User: The target is a Gluconobacter protein containing a histidine kinase dimerisation/phosphoacceptor domain. Its site is a helical surface, and the binder is a nanobody.

Target: MLHPQELKDMSQDPALPPSSTDDSKAFRHDLRNALSPAMLCADILTSHSDESVRKHAGTIVEALEKALRLLKKPTSSQ

Starting binder: QVQLVESGGGLVQAGGSLRLSCAASGSISDFLFQGWYRQAPGKQRELVAAILRTGDELYADSVKGRFTLSRDNAKNTVYLQMNSLKPEDTAVYYCNVFGGDPYWGQGTQVTVSS

Co-folded model of the target and the binder:
């Protein structure tokens, strides 16, 4: 019986779609486009008259720059 | 791999106008926004204006209503029309293309005399 075996039912596990690499490219592209206006808005605030606002905005810009870089497709395997 | 060439800077009287151009060459297919930053001597670089890939535009409050972005996609060129210039606008203006890693031009000087 298929049900008593641990091998059972790997055919019943949800399999990742074969196109997951291409879907990941589209997801990363869409996420980068969604985040970039947030980074730009924070970047405007780095010139704010209040020092606390400038400091927090700078932290946000740095975090979003890193996130956007991490979401970029690798340029080469080498 | 992207080269950015700014032009259009110079010396102008307060109340005058200048139009900056930023022509991009090379591969820019992965960019998220293009725009202009400026830096006055002894000051932190600040965002002036940017246009997102979507066509949406953002402006620093200090330039709203005076500066206008436009883009010619056929020439891969972004323009900054600067009207009603003030001495406070005096700075080196840098073109920027961002897609995770920033690309910068070498800068063009804008000097507004009173």
């Amino acid at each position: 019986m298929l049900h008593p075996q641990e091998l059972k039912d790997m055919s019943q596990d949800p399999a990742l779609p074969p196109s997951s690499t291409d879907d990941s490219k589209a997801f990363r592209h869409d996420l980068r486009n969604a985040l970039s206006p947030a980074m730009l808005c924070a970047d405007i605030l780095t010139s704010h008259s209040d020092e606390s606002v400038r400091k927090h905005a700078g932290t946000i810009v740095e975090a979003l720059e890193k996130a956007l870089r991490l979401l970029k497709k690798p340029t080469s395997s080498q | 791999q992207v080269q950015l060439v700014e032009s259009g800077g110079g010396l102008v009287q307060a109340g005058g106008s200048l139009r900056l151009s930023c022509a991009a060459s090379g591969s820019i297919s992965d960019f998220l926004f293009q725009g202009w930053y400026r830096q006055a001597p002894g000051k932190q670089r600040e965002l002036v204006a940017a246009i997102l890939r979507t066509g949406d535009e953002l402006y620093a409050d200090s330039v709203k209503g005076r500066f206008t972005l436009s883009r010619d996609n056929a020439k891969n060129t972004v323009y900054l029309q600067m009207n009603s210039l003030k001495p406070e606008d005096t700075a080196v203006y840098y073109c920027n293309v961002f897609g995770g890693d920033p690309y910068w031009g070498q800068g063009t000087q804008v000097t507004v005399s009173s």

How should I read the results?

Expert: Every structure and binding effect here is a computed estimate that only experiments could confirm. Numbering is sequential along each chain, without an antibody scheme. Swaps are always in the binder, and each variant is compared with the incumbent, the best design so far.

User: Phe33 in CDR1 rests on target Met39 and Leu40, while Gly100 in CDR3 grazes target Arg32 and Arg69. How does p.Phe33Tyr/p.Gly100Val look for binding?

Expert: Very poor; predicted binding deteriorates sharply. No reliable pose emerges, so contacts cannot explain why.

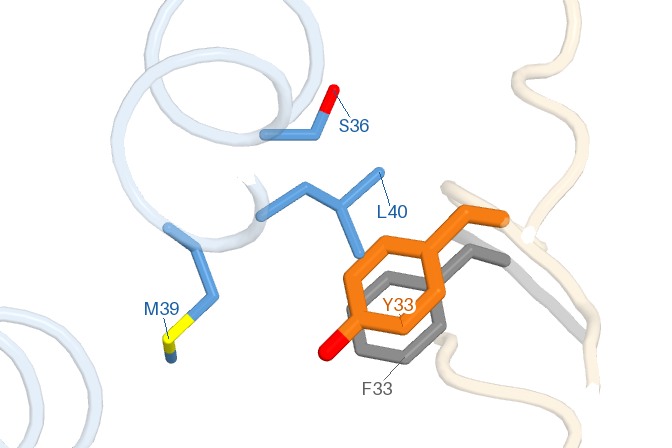
The p.Phe33Tyr swap, old side chain gray and new orange, with target Ser36, Met39 and Leu40 in blue. In every panel, a dashed line is a polar contact in that particular model; some don't hold up in repeat predictions, and the text doesn't count them.

User: Tyr59 in CDR2 brushes target Ile44, and Phe98 in CDR3 lies against target Met39 and Glu65. If the incumbent acquires p.Tyr59Lys/p.Phe98Trp/p.Gly100Leu, which way would binding move?

Expert: Downward, the predictions say. The binder's placement is uncertain, and no single swap can be blamed.

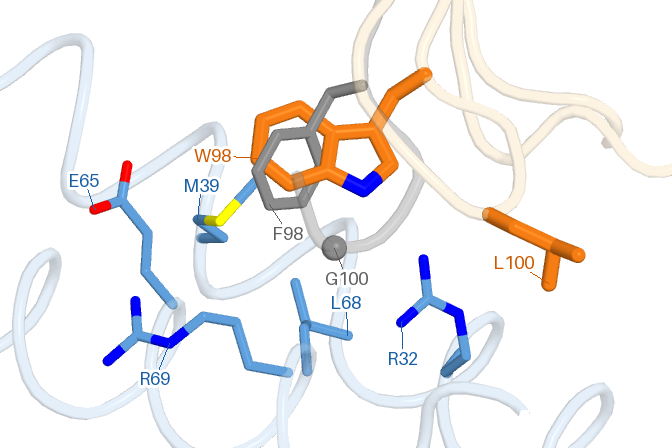
The p.Phe98Trp/p.Gly100Leu swaps near target Met39, Glu65 and Arg69.

User: Leu58 in CDR2 contacts target Leu40, Cys41 and Ile44. Classify the effect of p.Leu58Ile/p.Gly100Tyr on binding.

Expert: Essentially unchanged, as modelled, so the starting design stays. Tyr100 reaches target Arg32 and Lys72, but Ile58 loses target Cys41, and binder Asp101 loses its salt bridge to target Arg69. Gains and losses may cancel.

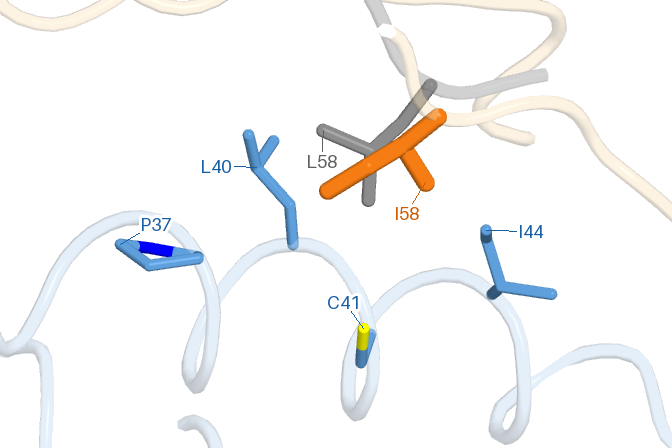
The p.Leu58Ile swap beside target Leu40, Cys41 and Ile44.

User: Arg53 in CDR2 skims target His29 and Asn33. What's the verdict on p.Arg53Asn/p.Phe98Arg/p.Gly100Val?

Expert: Favourable: predicted binding improves, and this becomes the incumbent. Asn53 hydrogen-bonds to target Asn33 and Ser36. Arg98 retains the packing and adds a salt bridge to target Glu65, while Val100 settles against target Leu68, Arg69 and Lys72. Any of these could contribute. Val100 also appears in the first variant, which casts suspicion on Tyr33 there.

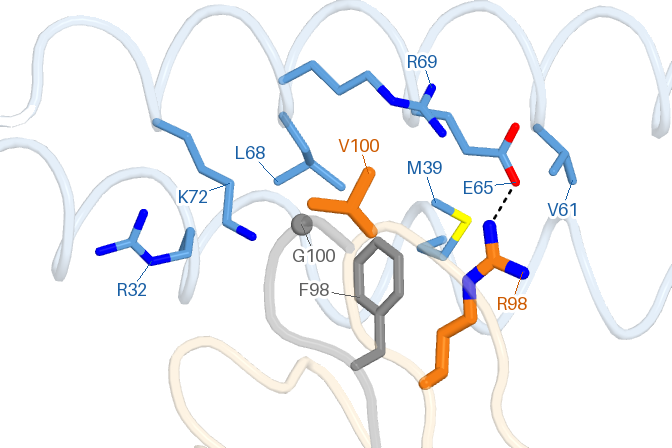
The p.Phe98Arg/p.Gly100Val swaps with target Met39, Glu65, Leu68 and Lys72.

User: Arg98 now spans target Met39 and Glu65. Does p.Arg98Lys make this binder stickier?

Expert: No, it is predicted to be far less sticky. Lysine still touches target Met39 but pairs with Asp43 instead of Glu65. Positive charge alone seems insufficient; arginine's longer reach and broad charged tip probably suit Glu65 better.

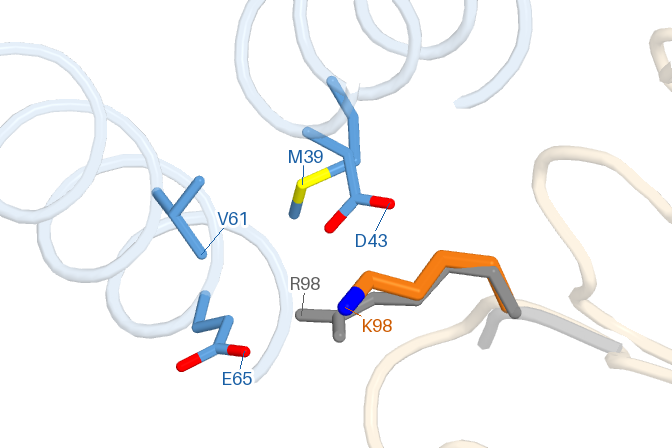
The p.Arg98Lys swap among target Met39, Asp43 and Glu65.

User: Leu32 in CDR1 nestles among target Arg32, Ser36, Met39 and Leu68, and Ala50 in CDR2 meets target Leu40. Give me a call on p.Leu32Trp/p.Ala50Gly: keep, cut, or indifferent?

Expert: Cut; computed binding worsens greatly, with no dependable pose. Tryptophan may be too bulky, or glycine may remove useful packing.

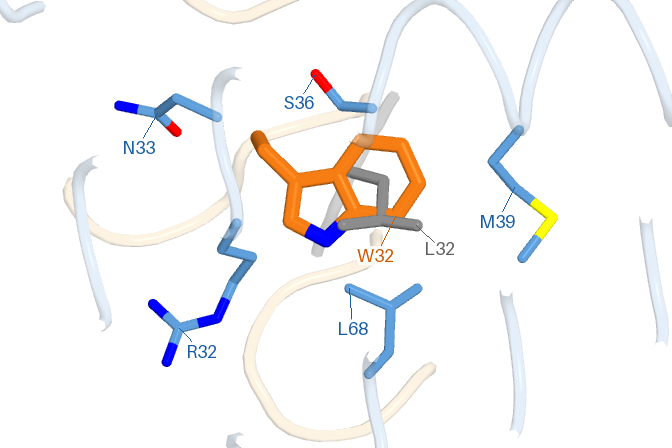
The p.Leu32Trp swap near target Arg32, Ser36, Met39 and Leu68.

User: With Phe33 covering target Met39 and Leu40, how does p.Phe33Leu look?

Expert: Poor; modelled binding deteriorates. Leucine keeps target Leu40 but loses Met39, suggesting that the wider aromatic ring is needed to cover both.

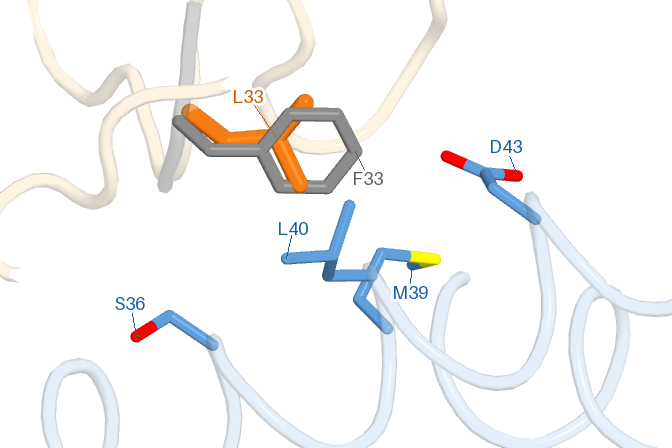
The p.Phe33Leu swap beside target Met39 and Leu40.

User: Asn53 bonds to target Asn33 and Ser36, Thr54 touches target Asn33, and Val100 leans on target Leu68, Arg69 and Lys72. Where would p.Asn53His/p.Thr54Tyr/p.Val100Asp move binding?

Expert: Downward is the expectation. His53 loses both hydrogen bonds, and Tyr54 makes only glancing contact. Asp100 trades packing for salt bridges to target Arg32 and Lys72, which apparently cannot cover the losses.

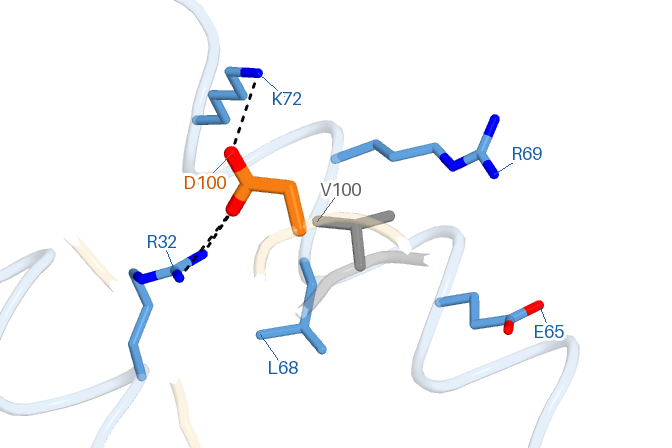
The p.Val100Asp swap with target Arg32, Leu68 and Lys72.

User: Leu32, Asn53 and Thr54 together cover target Arg32, Asn33, Ser36, Met39 and Leu68. Is binding increased, decreased or unchanged by p.Leu32Asp/p.Asn53Gly/p.Thr54Gly?

Expert: Greatly decreased in the prediction, which finds no convincing pose. Burying a charge could be costly, and two glycines could loosen CDR2.

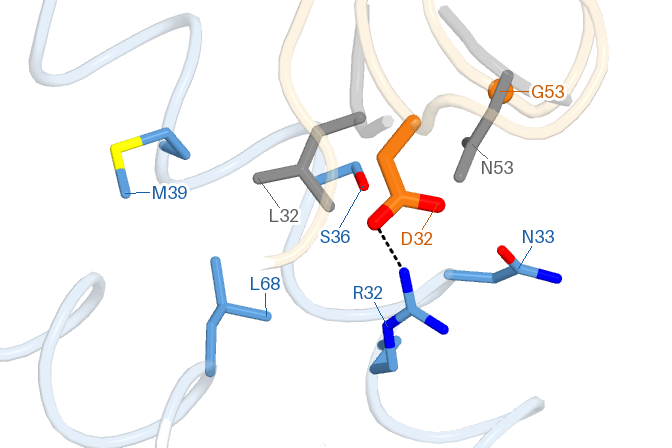
The p.Leu32Asp/p.Asn53Gly swaps near target Asn33, Ser36 and Met39.

User: Leu32 and Val100 both touch target Leu68. What's the verdict on p.Leu32Gln/p.Val100His?

Expert: Unfavourable, with weaker predicted binding. The pose shifts, Gln32 takes over from Asn53 in bonding to target Ser36, and His100 retains only target Lys72. Neither new residue reaches target Leu68, which probably prefers nonpolar neighbours.

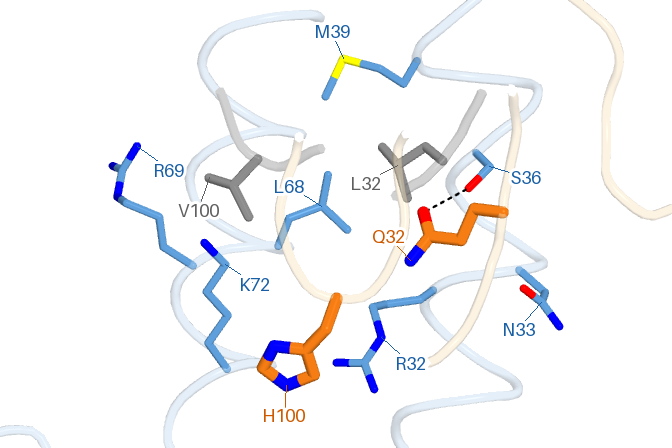
The p.Leu32Gln/p.Val100His swaps with target Ser36, Leu68 and Lys72.

User: Given Asn53's two hydrogen bonds and Val100's hold on target Leu68, Arg69 and Lys72, what's your call on p.Asn53Leu/p.Val100Tyr?

Expert: Cut; expected binding worsens sharply. Leucine's side chain cannot hydrogen-bond to target Asn33 or Ser36, and Tyr100 loses target Arg69. The missing bonds are a plausible cause, though the swaps are not separated.

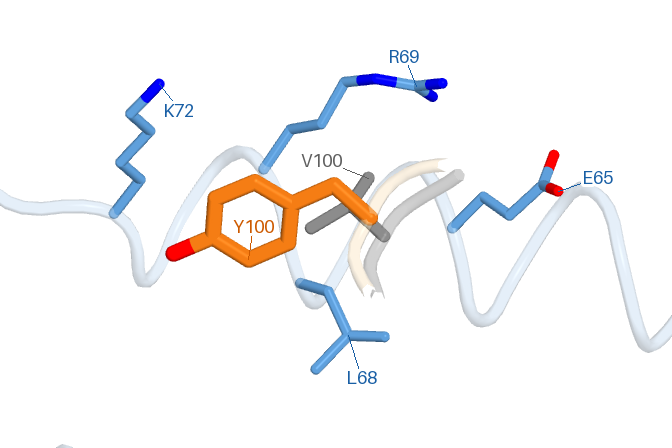
The p.Val100Tyr swap beside target Leu68, Arg69 and Lys72.

User: Leu58 now sits on target Leu40, while Gly99 in CDR3 has no consistent partner. Does p.Leu58Met/p.Gly99Thr make the binder stickier?

Expert: Yes, stickier by prediction, and both swaps join the incumbent. Met58 still touches target Leu40, Thr99 finds no lasting contact, and binder Asp30 loses a salt bridge to target Arg32. These contacts do not explain the gain.

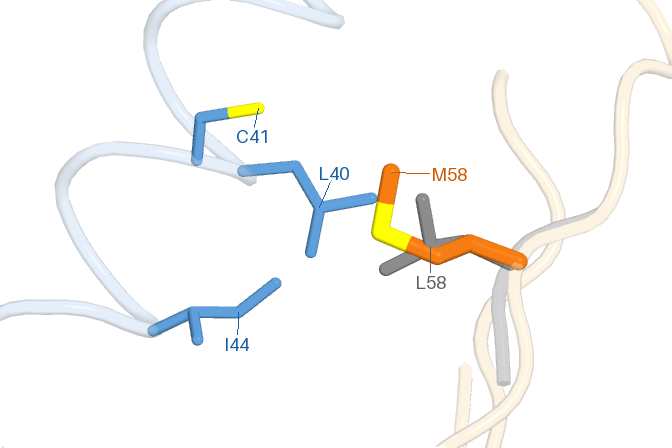
The p.Leu58Met swap near target Leu40, Cys41 and Ile44.

User: Phe33 contacts target Met39, Leu40 and Asp43, Thr54 meets target Asn33, and Arg98 pairs with target Glu65. How does p.Phe33Tyr/p.Thr54Asp/p.Arg98Gln look?

Expert: Very poor; computed binding falls steeply. Tyr33 adds a hydrogen bond to target Asp43, but Asp54 and Gln98 both disengage. Losing arginine's salt bridge probably contributes, as the lysine variant suggests.

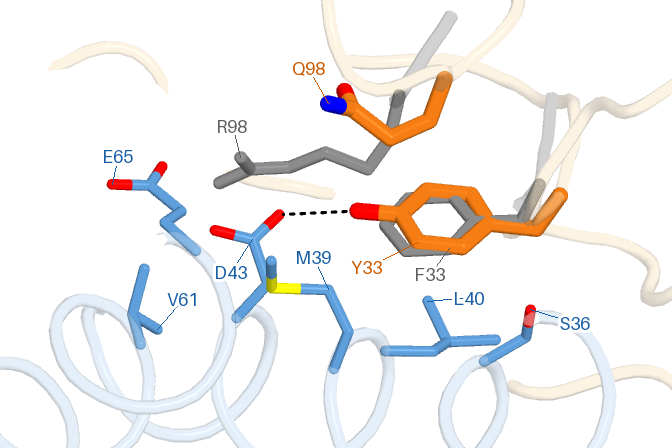
The p.Phe33Tyr/p.Arg98Gln swaps with target Met39, Asp43 and Glu65.

User: Asp30 in CDR1 forms a salt bridge with target Lys72, and Asn53 still bonds to target Asn33 and Ser36. Which way would binding go with p.Asp30Asn/p.Asn53Asp?

Expert: Downward, as modelled. Asn30 gives up the bridge and rests on target Arg32. Asp53 keeps its hydrogen bond to target Ser36 but loses the one to Asn33, perhaps because aspartate lacks asparagine's donor group.

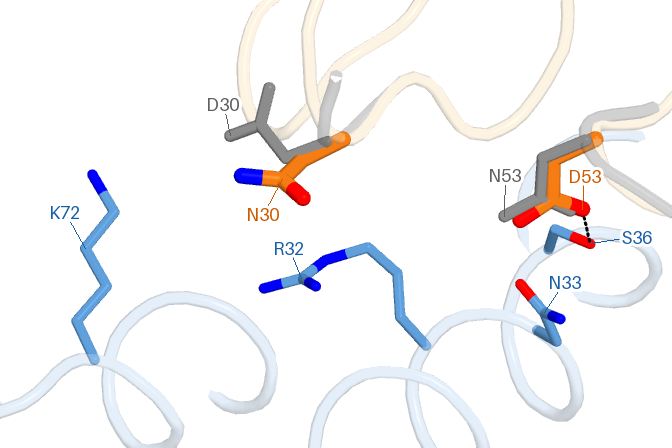
The p.Asp30Asn/p.Asn53Asp swaps near target Arg32, Asn33, Ser36 and Lys72.

User: Asp30 and Arg98 pair with target Lys72 and Glu65, respectively. Classify the effect of p.Asp30Glu/p.Arg98Gly.

Expert: Predicted binding is greatly decreased, with no trustworthy pose. Removing the arginine side chain is the likelier cause, given the other replacements there.

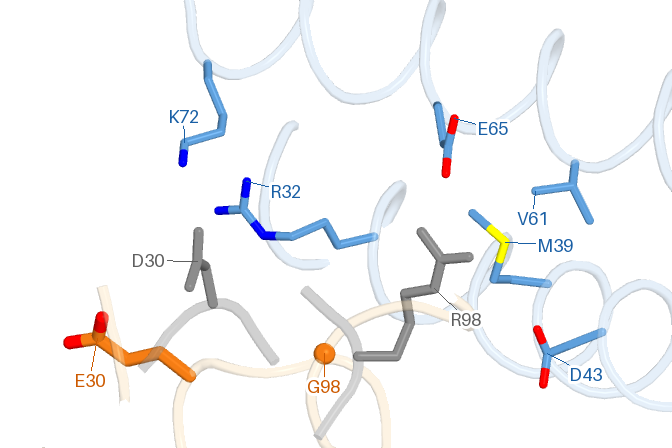
The p.Asp30Glu/p.Arg98Gly swaps laid onto the incumbent's pose, with target Met39, Glu65 and Lys72.

User: Pro102 in CDR3 hardly reaches target Glu65. What's the verdict on p.Pro102Arg?

Expert: Favourable: modelled binding improves, and the swap is carried forward. Arg102 forms a salt bridge with target Asp43, which seems to outweigh the one lost between binder Asp101 and target Arg69.

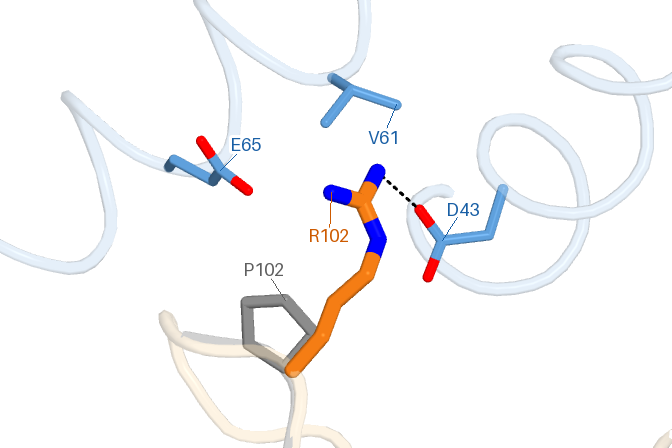
The p.Pro102Arg swap beside target Asp43, Val61 and Glu65.

User: Leu32 and Phe33 share target Met39, and Thr54 touches target Asn33. Keep, cut, or indifferent on p.Leu32Ile/p.Phe33Leu/p.Thr54Leu?

Expert: Cut; predicted binding worsens greatly. Leu54 keeps its contact, but Ile32 loses target Arg32 and Met39, and Leu33 holds only target Leu40. Both CDR1 replacements remain hydrophobic, so shape probably matters too.

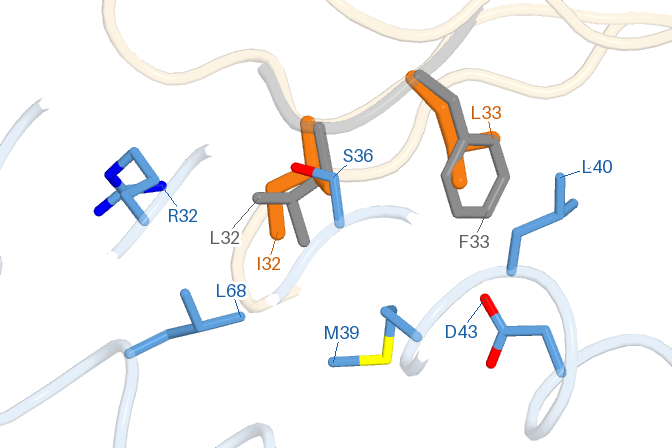
The p.Leu32Ile/p.Phe33Leu swaps with target Arg32, Met39 and Leu40.

User: Which design is best overall?

Expert: The one carrying p.Arg53Asn/p.Leu58Met/p.Phe98Arg/p.Gly99Thr/p.Gly100Val/p.Pro102Arg. It is predicted to bind far better than the start, with moderate confidence in its interface.

Final binder: QVQLVESGGGLVQAGGSLRLSCAASGSISDFLFQGWYRQAPGKQRELVAAILNTGDEMYADSVKGRFTLSRDNAKNTVYLQMNSLKPEDTAVYYCNVRTVDRYWGQGTQVTVSS

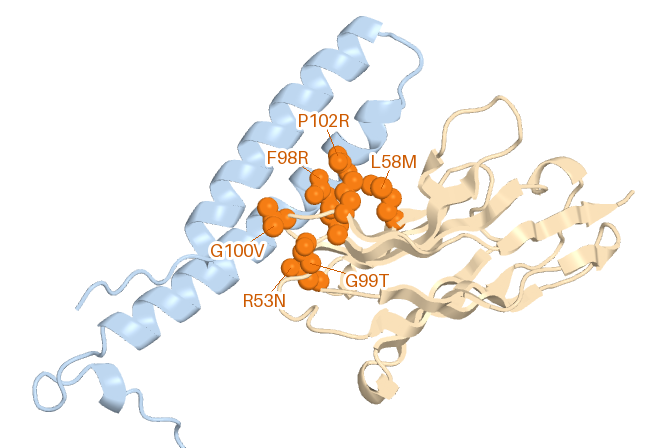
The final complex, target pale blue and binder pale orange, with side chains that differ from the start as orange spheres.

User: What does this target want from a binder?

Expert: The predictions favour a closely fitted hydrophobic centre. Binder Leu32 and Phe33 cover target Met39, while binder Leu47, Ala50, Leu52 and Met58 surround target Leu40, and compact Val100 meets target Leu68.

Around that centre, they favour matched polar partners: the amide of Asn53 for target Asn33 and Ser36, acidic Asp30 for target Lys72, and Arg98 and Arg102 for target Glu65 and Asp43. Single swaps support Phe33, Arg98 and Arg102; the other preferences rest on combined swaps or contacts alone.

They disfavour replacing Arg98, even with lysine, shrinking Phe33, reshaping Leu32 or making it polar, and giving up Asn53's hydrogen bonds.